# Interface mutations in a nanobody designed against LAMTOR5

The target is late endosomal/lysosomal adaptor and MAPK and MTOR activator 5 (LAMTOR5) from Neocallimastigaceae.

Target sequence: MENQFENTIQKYSSMEDVKGILVTDNNGLCLGCKGTINSNKAAYVSSLVNRAQSISLDNSKPTISIETDNTNFLISSENEIMVALAKQKMNN

Starting nanobody, numbered sequentially: QVQLVESGGGVVQPGRSLRLSCAASGSTSSIYNMGWYRQAPGKQRELVASIYISDGGINYADSVKGRFTISRDNSKNTMYLQMNSLKPEDTAVYYCYAVVILSKTSNFLRLRLYWGQGTQVTVSS

Backbone model:
Amino acid sequence: MENQFENTIQKYSSMEDVKGILVTDNNGLCLGCKGTINSNKAAYVSSLVNRAQSISLDNSKPTISIETDNTNFLISSENEIMVALAKQKMNN
Amino acid sequence: QVQLVESGGGVVQPGRSLRLSCAASGSTSSIYNMGWYRQAPGKQRELVASIYISDGGINYADSVKGRFTISRDNSKNTMYLQMNSLKPEDTAVYYCYAVVILSKTSNFLRLRLYWGQGTQVTVSS
């Protein structure tokens, strides 16, 4: 678990537009966070993915993007972990 | 496009009640999730309560369980937060939010977050 978190953080921290990273398991346990996303968002992230899975025809966990005025969030899951990225919008 | 308008905030004494309303207009048929956040001065915005439209699932923050009730009137596209047994710690600006589905495929769910302007709740003697 620690090695998966460290590998995930290494993978994404080199991306220039990423301002925050949150990694959680399927039950909403925060495995780690960095930047603009707090660990207290872990339960919300897991809930979003799990409910999106429940409405898919093949019971798969889709990639989720959430657009806000200032930030785009991208949430994906693989191997029983979920990664949420906060990406800063360019030029307003 | 969804617009959200909050109402019902005010100043009350501890132990009293308030009922907040959030009226949604625009493309409301594609709402995925709605709820309330609050923000006290100097603190981060925190989730208070949420409701999922598809199955009616409801979540509350631990600090408000048993005192606050979220509900929705489908005929009016209005969500409510009944706040009983208010405490000074509940003092904050309360924001309603809505998460709207922009598009959905088997692999990808695109959502958009909309916020209201906020309504002040102050609990003090």

All structures and binding effects described here are computed, and none comes from experiment.

## The CDR loops and the target's helix and strand

Trial 1 introduces Y32E and Y97W into the starting nanobody, the initial template. The predicted verdict is destabilizing for binding. Binder Tyr32 rests against target Leu48 and hydrogen-bonds to the backbone of target Leu48 and Ala52, while binder Tyr97 grazes target Tyr44. The variant cannot be placed reliably; glutamate may be ill suited to this nonpolar patch.

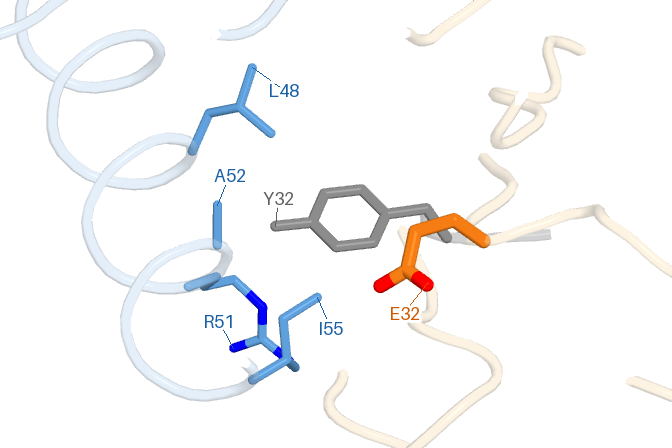
Y32E beside target Leu48, Arg51, Ala52 and Ile55, with the old side chain gray, the new one orange and target residues blue. The close-ups each come from a single predicted structure, whose polar contacts are dashed; the text follows the consensus of the predictions, so the two can differ.

In trial 2, Y97M with L109M appears neutral in the predictions. Binder Met97 remains marginal to target Tyr44. Binder Met109 keeps the backbone hydrogen bonds to target Thr63 and Ser65 and shifts its packing from target Ile64 to Ala52, plausibly an even exchange.

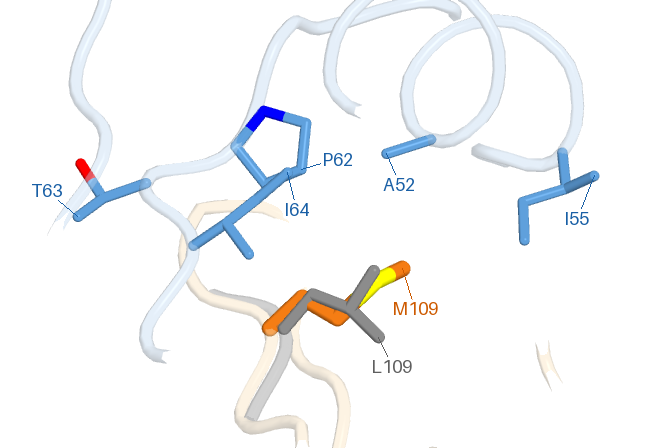
L109M among target Ala52, Pro62 and Ile64.

With R110D and L113D (trial 3), the binder is expected to bind far less avidly. In the template, Arg110 forms a salt bridge with target Glu67, and binder Leu113 pairs with that glutamate's backbone and contacts target Thr68. No dependable pose emerges, perhaps because the new carboxylates repel this acidic stretch.

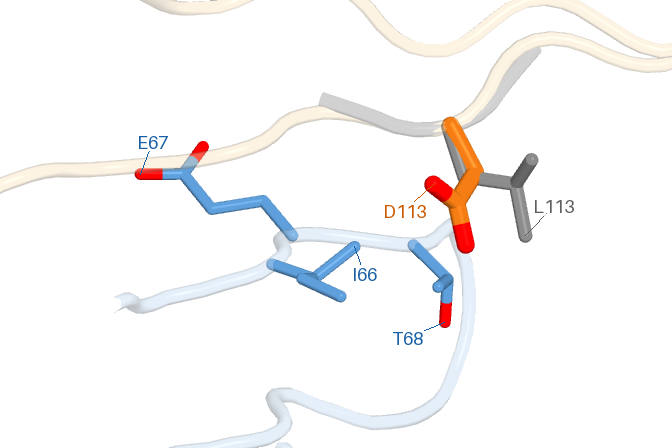
L113D laid onto the template's pose, near target Ile66, Glu67 and Thr68.

Trial 4 makes Y52E and R112Y, and the computed verdict is strongly destabilizing for binding. Binder Tyr52 ordinarily hydrogen-bonds to target Ser47 and leans on target Arg51, while binder Arg112 forms a salt bridge with target Asp69. Losing either side chain could matter, but the variant's placement is uncertain.

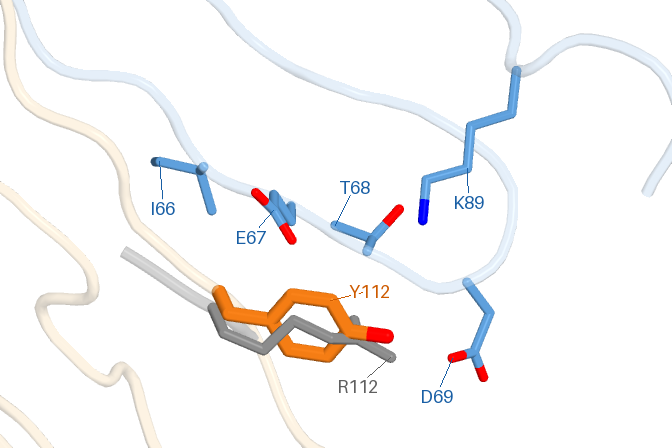
R112Y laid onto the template's pose, near target Glu67, Asp69 and Lys89.

In trial 5, Y97R with R110I appears to compromise predicted binding severely. Binder Tyr97 makes little contact, whereas isoleucine at 110 cannot replace the charge pairing with target Glu67. Without a reliable pose, neither mutation can be singled out.

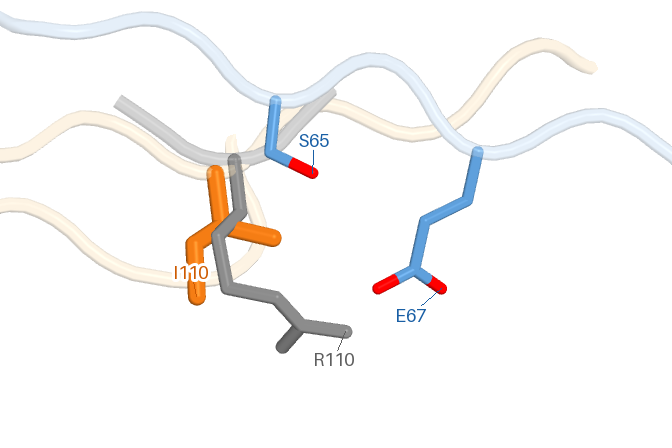
R110I beside target Ser65 and Glu67.

With Y32L and N33L (trial 6), the modelled binder may well bind much as before. Binder Leu32 gives up the tyrosine's hydrogen bonds, and both leucines merely skim target Leu48. New contacts may compensate: binder Tyr52 meets target Leu48, and binder Lys104 hydrogen-bonds to the backbone of target Ile55.

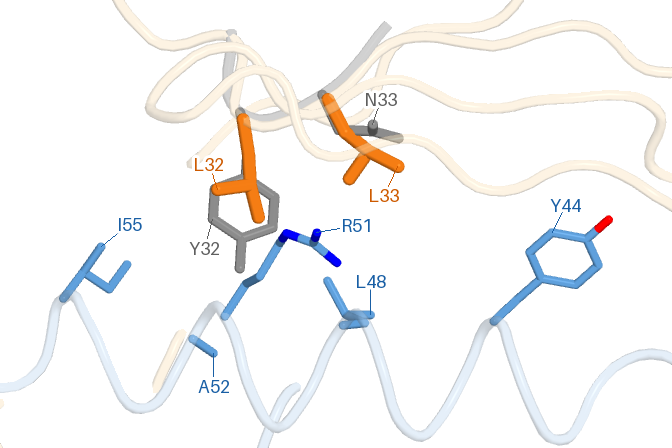
Y32L and N33L facing target Tyr44, Leu48 and Ala52.

Trial 7 makes L102R and N107L, with a neutral predicted verdict. Binder residue 102 stays peripheral to target Glu67, and residue 107 keeps its backbone bond to target Thr63. The salt bridge from binder Arg110 to target Glu67 disappears, suggesting that it is not indispensable.

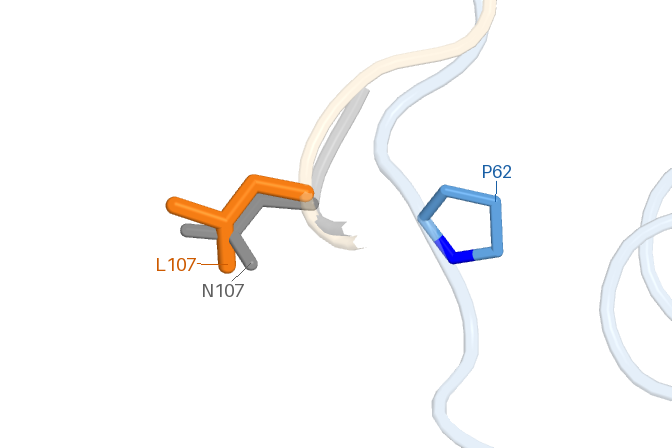
N107L beside target Pro62.

In trial 8, K104E with R112K appears to weaken computed binding greatly, leaving no trustworthy pose. Binder Lys104 only brushes target Ile55, whereas binder Arg112 engages target Glu67, Thr68 and Asp69. Lysine retains the charge but may lack arginine's reach and hydrogen-bonding geometry; the charge reversal at 104 could also contribute.

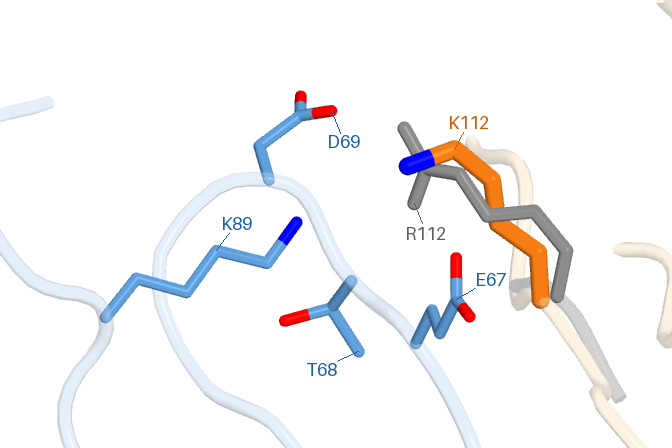
R112K laid onto the template's pose, near target Glu67, Thr68 and Asp69.

With D55T and L111F (trial 9), the binder is predicted to bind far less avidly. Threonine cannot reproduce the salt bridge from binder Asp55 to target Arg51, and phenylalanine may crowd the site of binder Leu111 against target Ile64 and Ile66. The pose is unresolved, and the starting design remains the template.

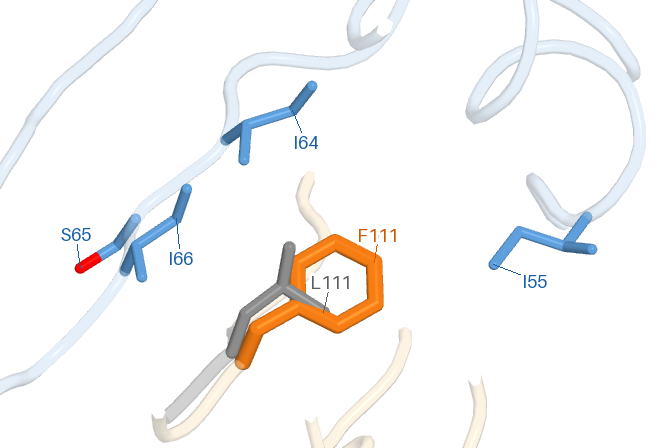
L111F beside target Ile55, Ile64 and Ile66.

## The helix face and the beginning of the strand

Trial 10 makes Y32F and N33E. The predicted verdict is strongly stabilizing for binding. Binder Phe32 loses the hydroxyl's hydrogen bonds but extends its packing from target Leu48 to Arg51 and Ile55. Binder Glu33 lies against target Tyr44 and hydrogen-bonds to it, where asparagine hardly reached, and binder Leu109 gains contact with target Ala52. Fuller coverage of the helix probably explains the gain, although the mutations are not tested separately. Both enter the template.

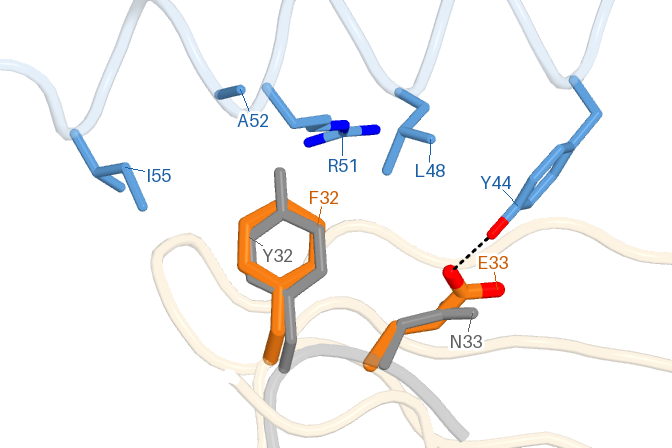
Y32F and N33E facing target Tyr44, Leu48, Arg51 and Ile55.

In trial 11, V99L with N107G appears to boost predicted binding. The longer binder Leu99 lightly reaches target Leu48 and Ile66 as well as Tyr44, and binder Gly107 preserves the backbone bond to target Thr63. Binder Phe32 gains target Ala52, while binder Phe108 and Leu109 lose packing against target Ser65 and Ile64, respectively. These mixed changes do not clearly explain the gain. Both mutations are carried forward.

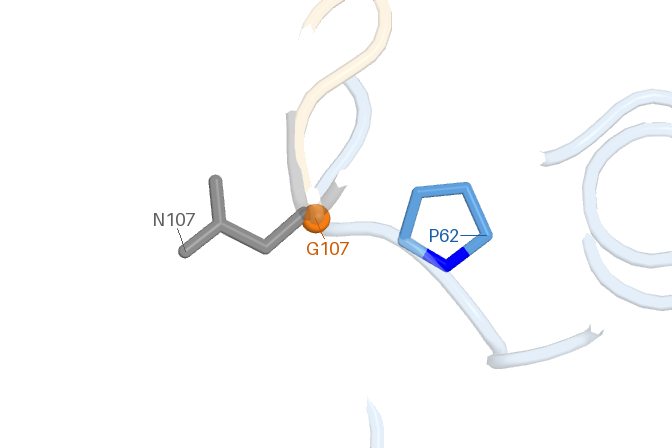
N107G beside target Pro62.

## The CDR3 strand and its flanking contacts

With F32D and L113W (trial 12), the modelled binder may well bind less avidly than the updated template. Binder Trp113 adds packing against target Tyr44 and Ile66, but binder Asp32 scarcely meets the helix. Target Arg51 pairs with binder Glu33 instead of Asp55, and binder Tyr52 loses its hydrogen bond to target Ser47. The losses along the helix seem to outweigh the gains.

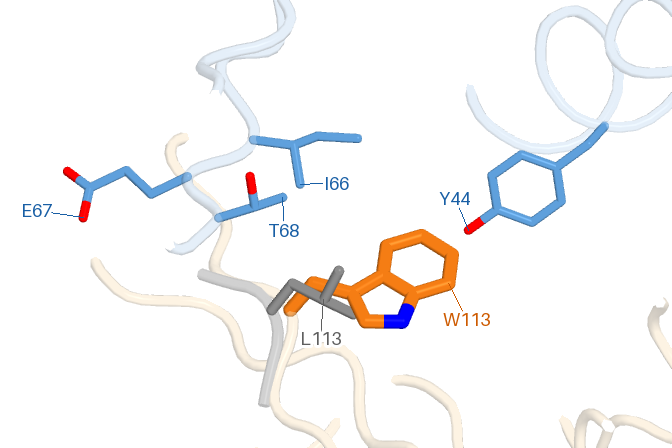
L113W among target Tyr44, Ile66 and Thr68.

Trial 13 makes L109N and L113V, and the computed verdict is strongly destabilizing for binding. Binder Leu109 normally nestles against target Ala52 and Pro62, and binder Leu113 against target Thr68. No reliable pose is found; a polar amide may suit the first site poorly, and valine may underfill the second.

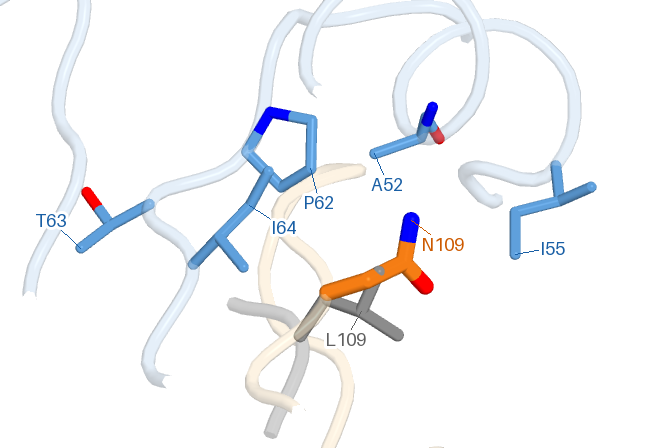
L109N laid onto the template's pose, near target Ala52, Pro62 and Ile64.

In trial 14, S50N with L111M appears neutral for predicted binding. Binder Asn50 acquires only a glancing contact with target Tyr44. Binder Met111 retains leucine's backbone bonds and its packing against target Ile64 and Ile66, as might be expected of a flexible, similarly sized side chain.

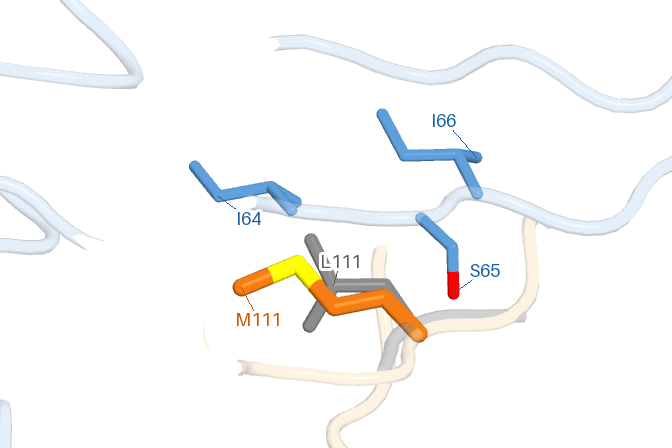
L111M beside target Ile64, Ser65 and Ile66.

With L99Y and F108H (trial 15), the binder is expected to bind less avidly. Binder Tyr99 gains a hydrogen bond to target Tyr44 and firmer contact with target Ile66, while binder His108 lies against target Thr63 as phenylalanine did. The contacts do not account for the decline.

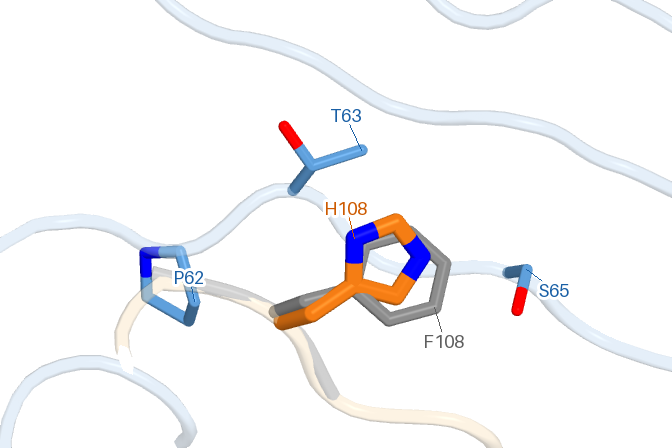
F108H beside target Pro62, Thr63 and Ser65.

Trial 16 makes I58E and K104Y, with a neutral predicted verdict. Binder residue 58 loses its faint contact with target Arg51. Binder Tyr104 hydrogen-bonds to the backbone of target Ala52 instead of Ile55 and spreads onto target Ser56 and Pro62. Binder Leu109 exchanges target Ala52 for Ile64, and the rearrangements apparently balance.

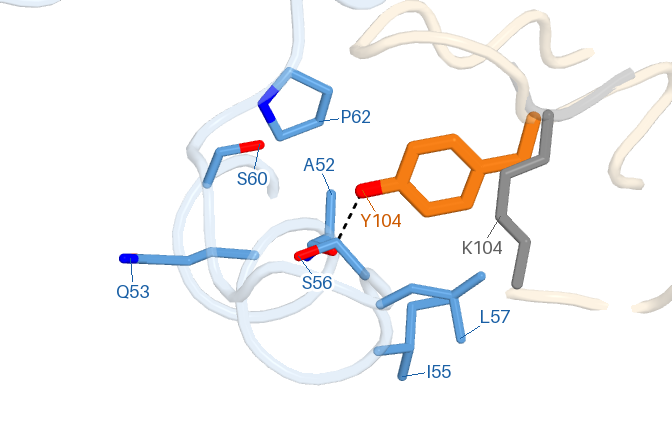
K104Y among target Ala52, Ile55, Ser56 and Pro62.

In trial 17, N59H with L111S appears to leave computed binding about the same. Binder residue 59 loses a light contact with target Ser47. Binder Ser111 forfeits leucine's packing but keeps the backbone pairing and adds a hydrogen bond to the backbone of target Ser65. Closer packing by binder Leu99 and Ile101 may compensate.

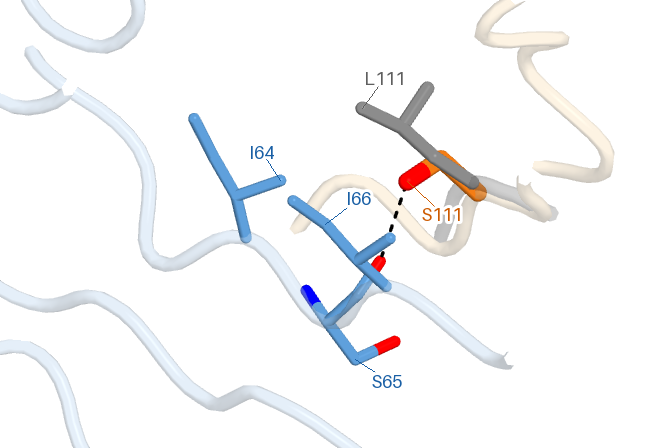
L111S beside target Ile64, Ser65 and Ile66.

With G107D and R112A (trial 18), the modelled binder may well bind less avidly. Binder Asp107 keeps the backbone bond to target Thr63, but binder Ala112 loses the salt bridge to target Asp69 and most contact with target Glu67. That loss is a plausible cause, though replacing glycine may also matter.

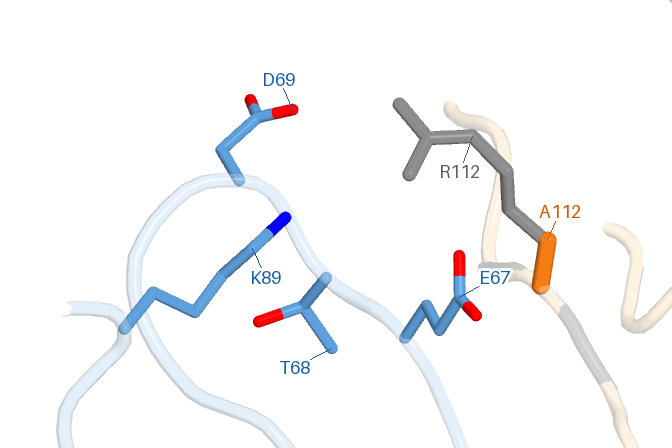
R112A near target Glu67, Asp69 and Lys89.

## The complete interface

The best design comes from trial 11 and carries Y32F, N33E, V99L and N107G. Its interface is modelled with confidence, and its predicted binding is far better than that of the starting nanobody.

Final sequence: QVQLVESGGGVVQPGRSLRLSCAASGSTSSIFEMGWYRQAPGKQRELVASIYISDGGINYADSVKGRFTISRDNSKNTMYLQMNSLKPEDTAVYYCYALVILSKTSGFLRLRLYWGQGTQVTVSS

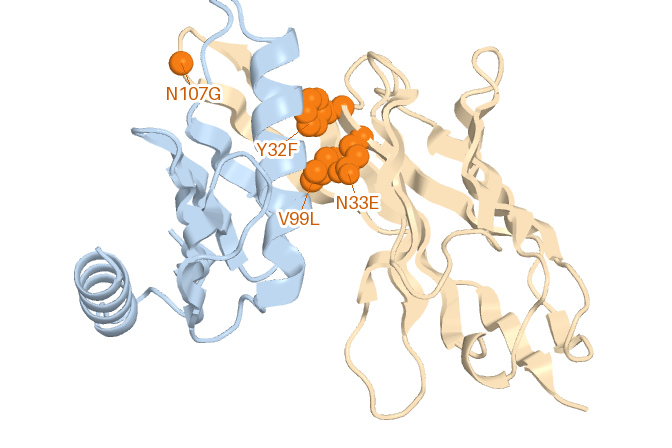
The final complex, with the target pale blue, the binder pale orange and side chains differing from the start as orange spheres.

The predictions favor a binder that covers the target's helix and pairs with its strand, although paired mutations make each positional preference an inference. On the helix, they favor a nonpolar aromatic ring at binder position 32 and a glutamate at 33 that reaches target Tyr44. Binder Tyr52 and Asp55 complete this face by engaging target Ser47, Leu48 and Arg51.

Along the strand, the backbones of binder residues 107, 109, 111 and 113 pair with target Thr63, Ser65 and Glu67. The favored binder has glycine at 107 together with leucine at 99, phenylalanine at 108, leucine or methionine at 109, and leucine at 113. Its arginines at 110 and 112 face target Glu67 and Asp69. Binder position 111 accepts leucine, methionine or even serine.

The predictions argue against acidic residues at binder positions 32, 52, 110 and 113, a polar residue at 109, a bulky ring at 111, and replacing Asp55 or either arginine. Larger aromatic residues at 99 and 113 add contacts, but the variants carrying them are predicted to bind less well.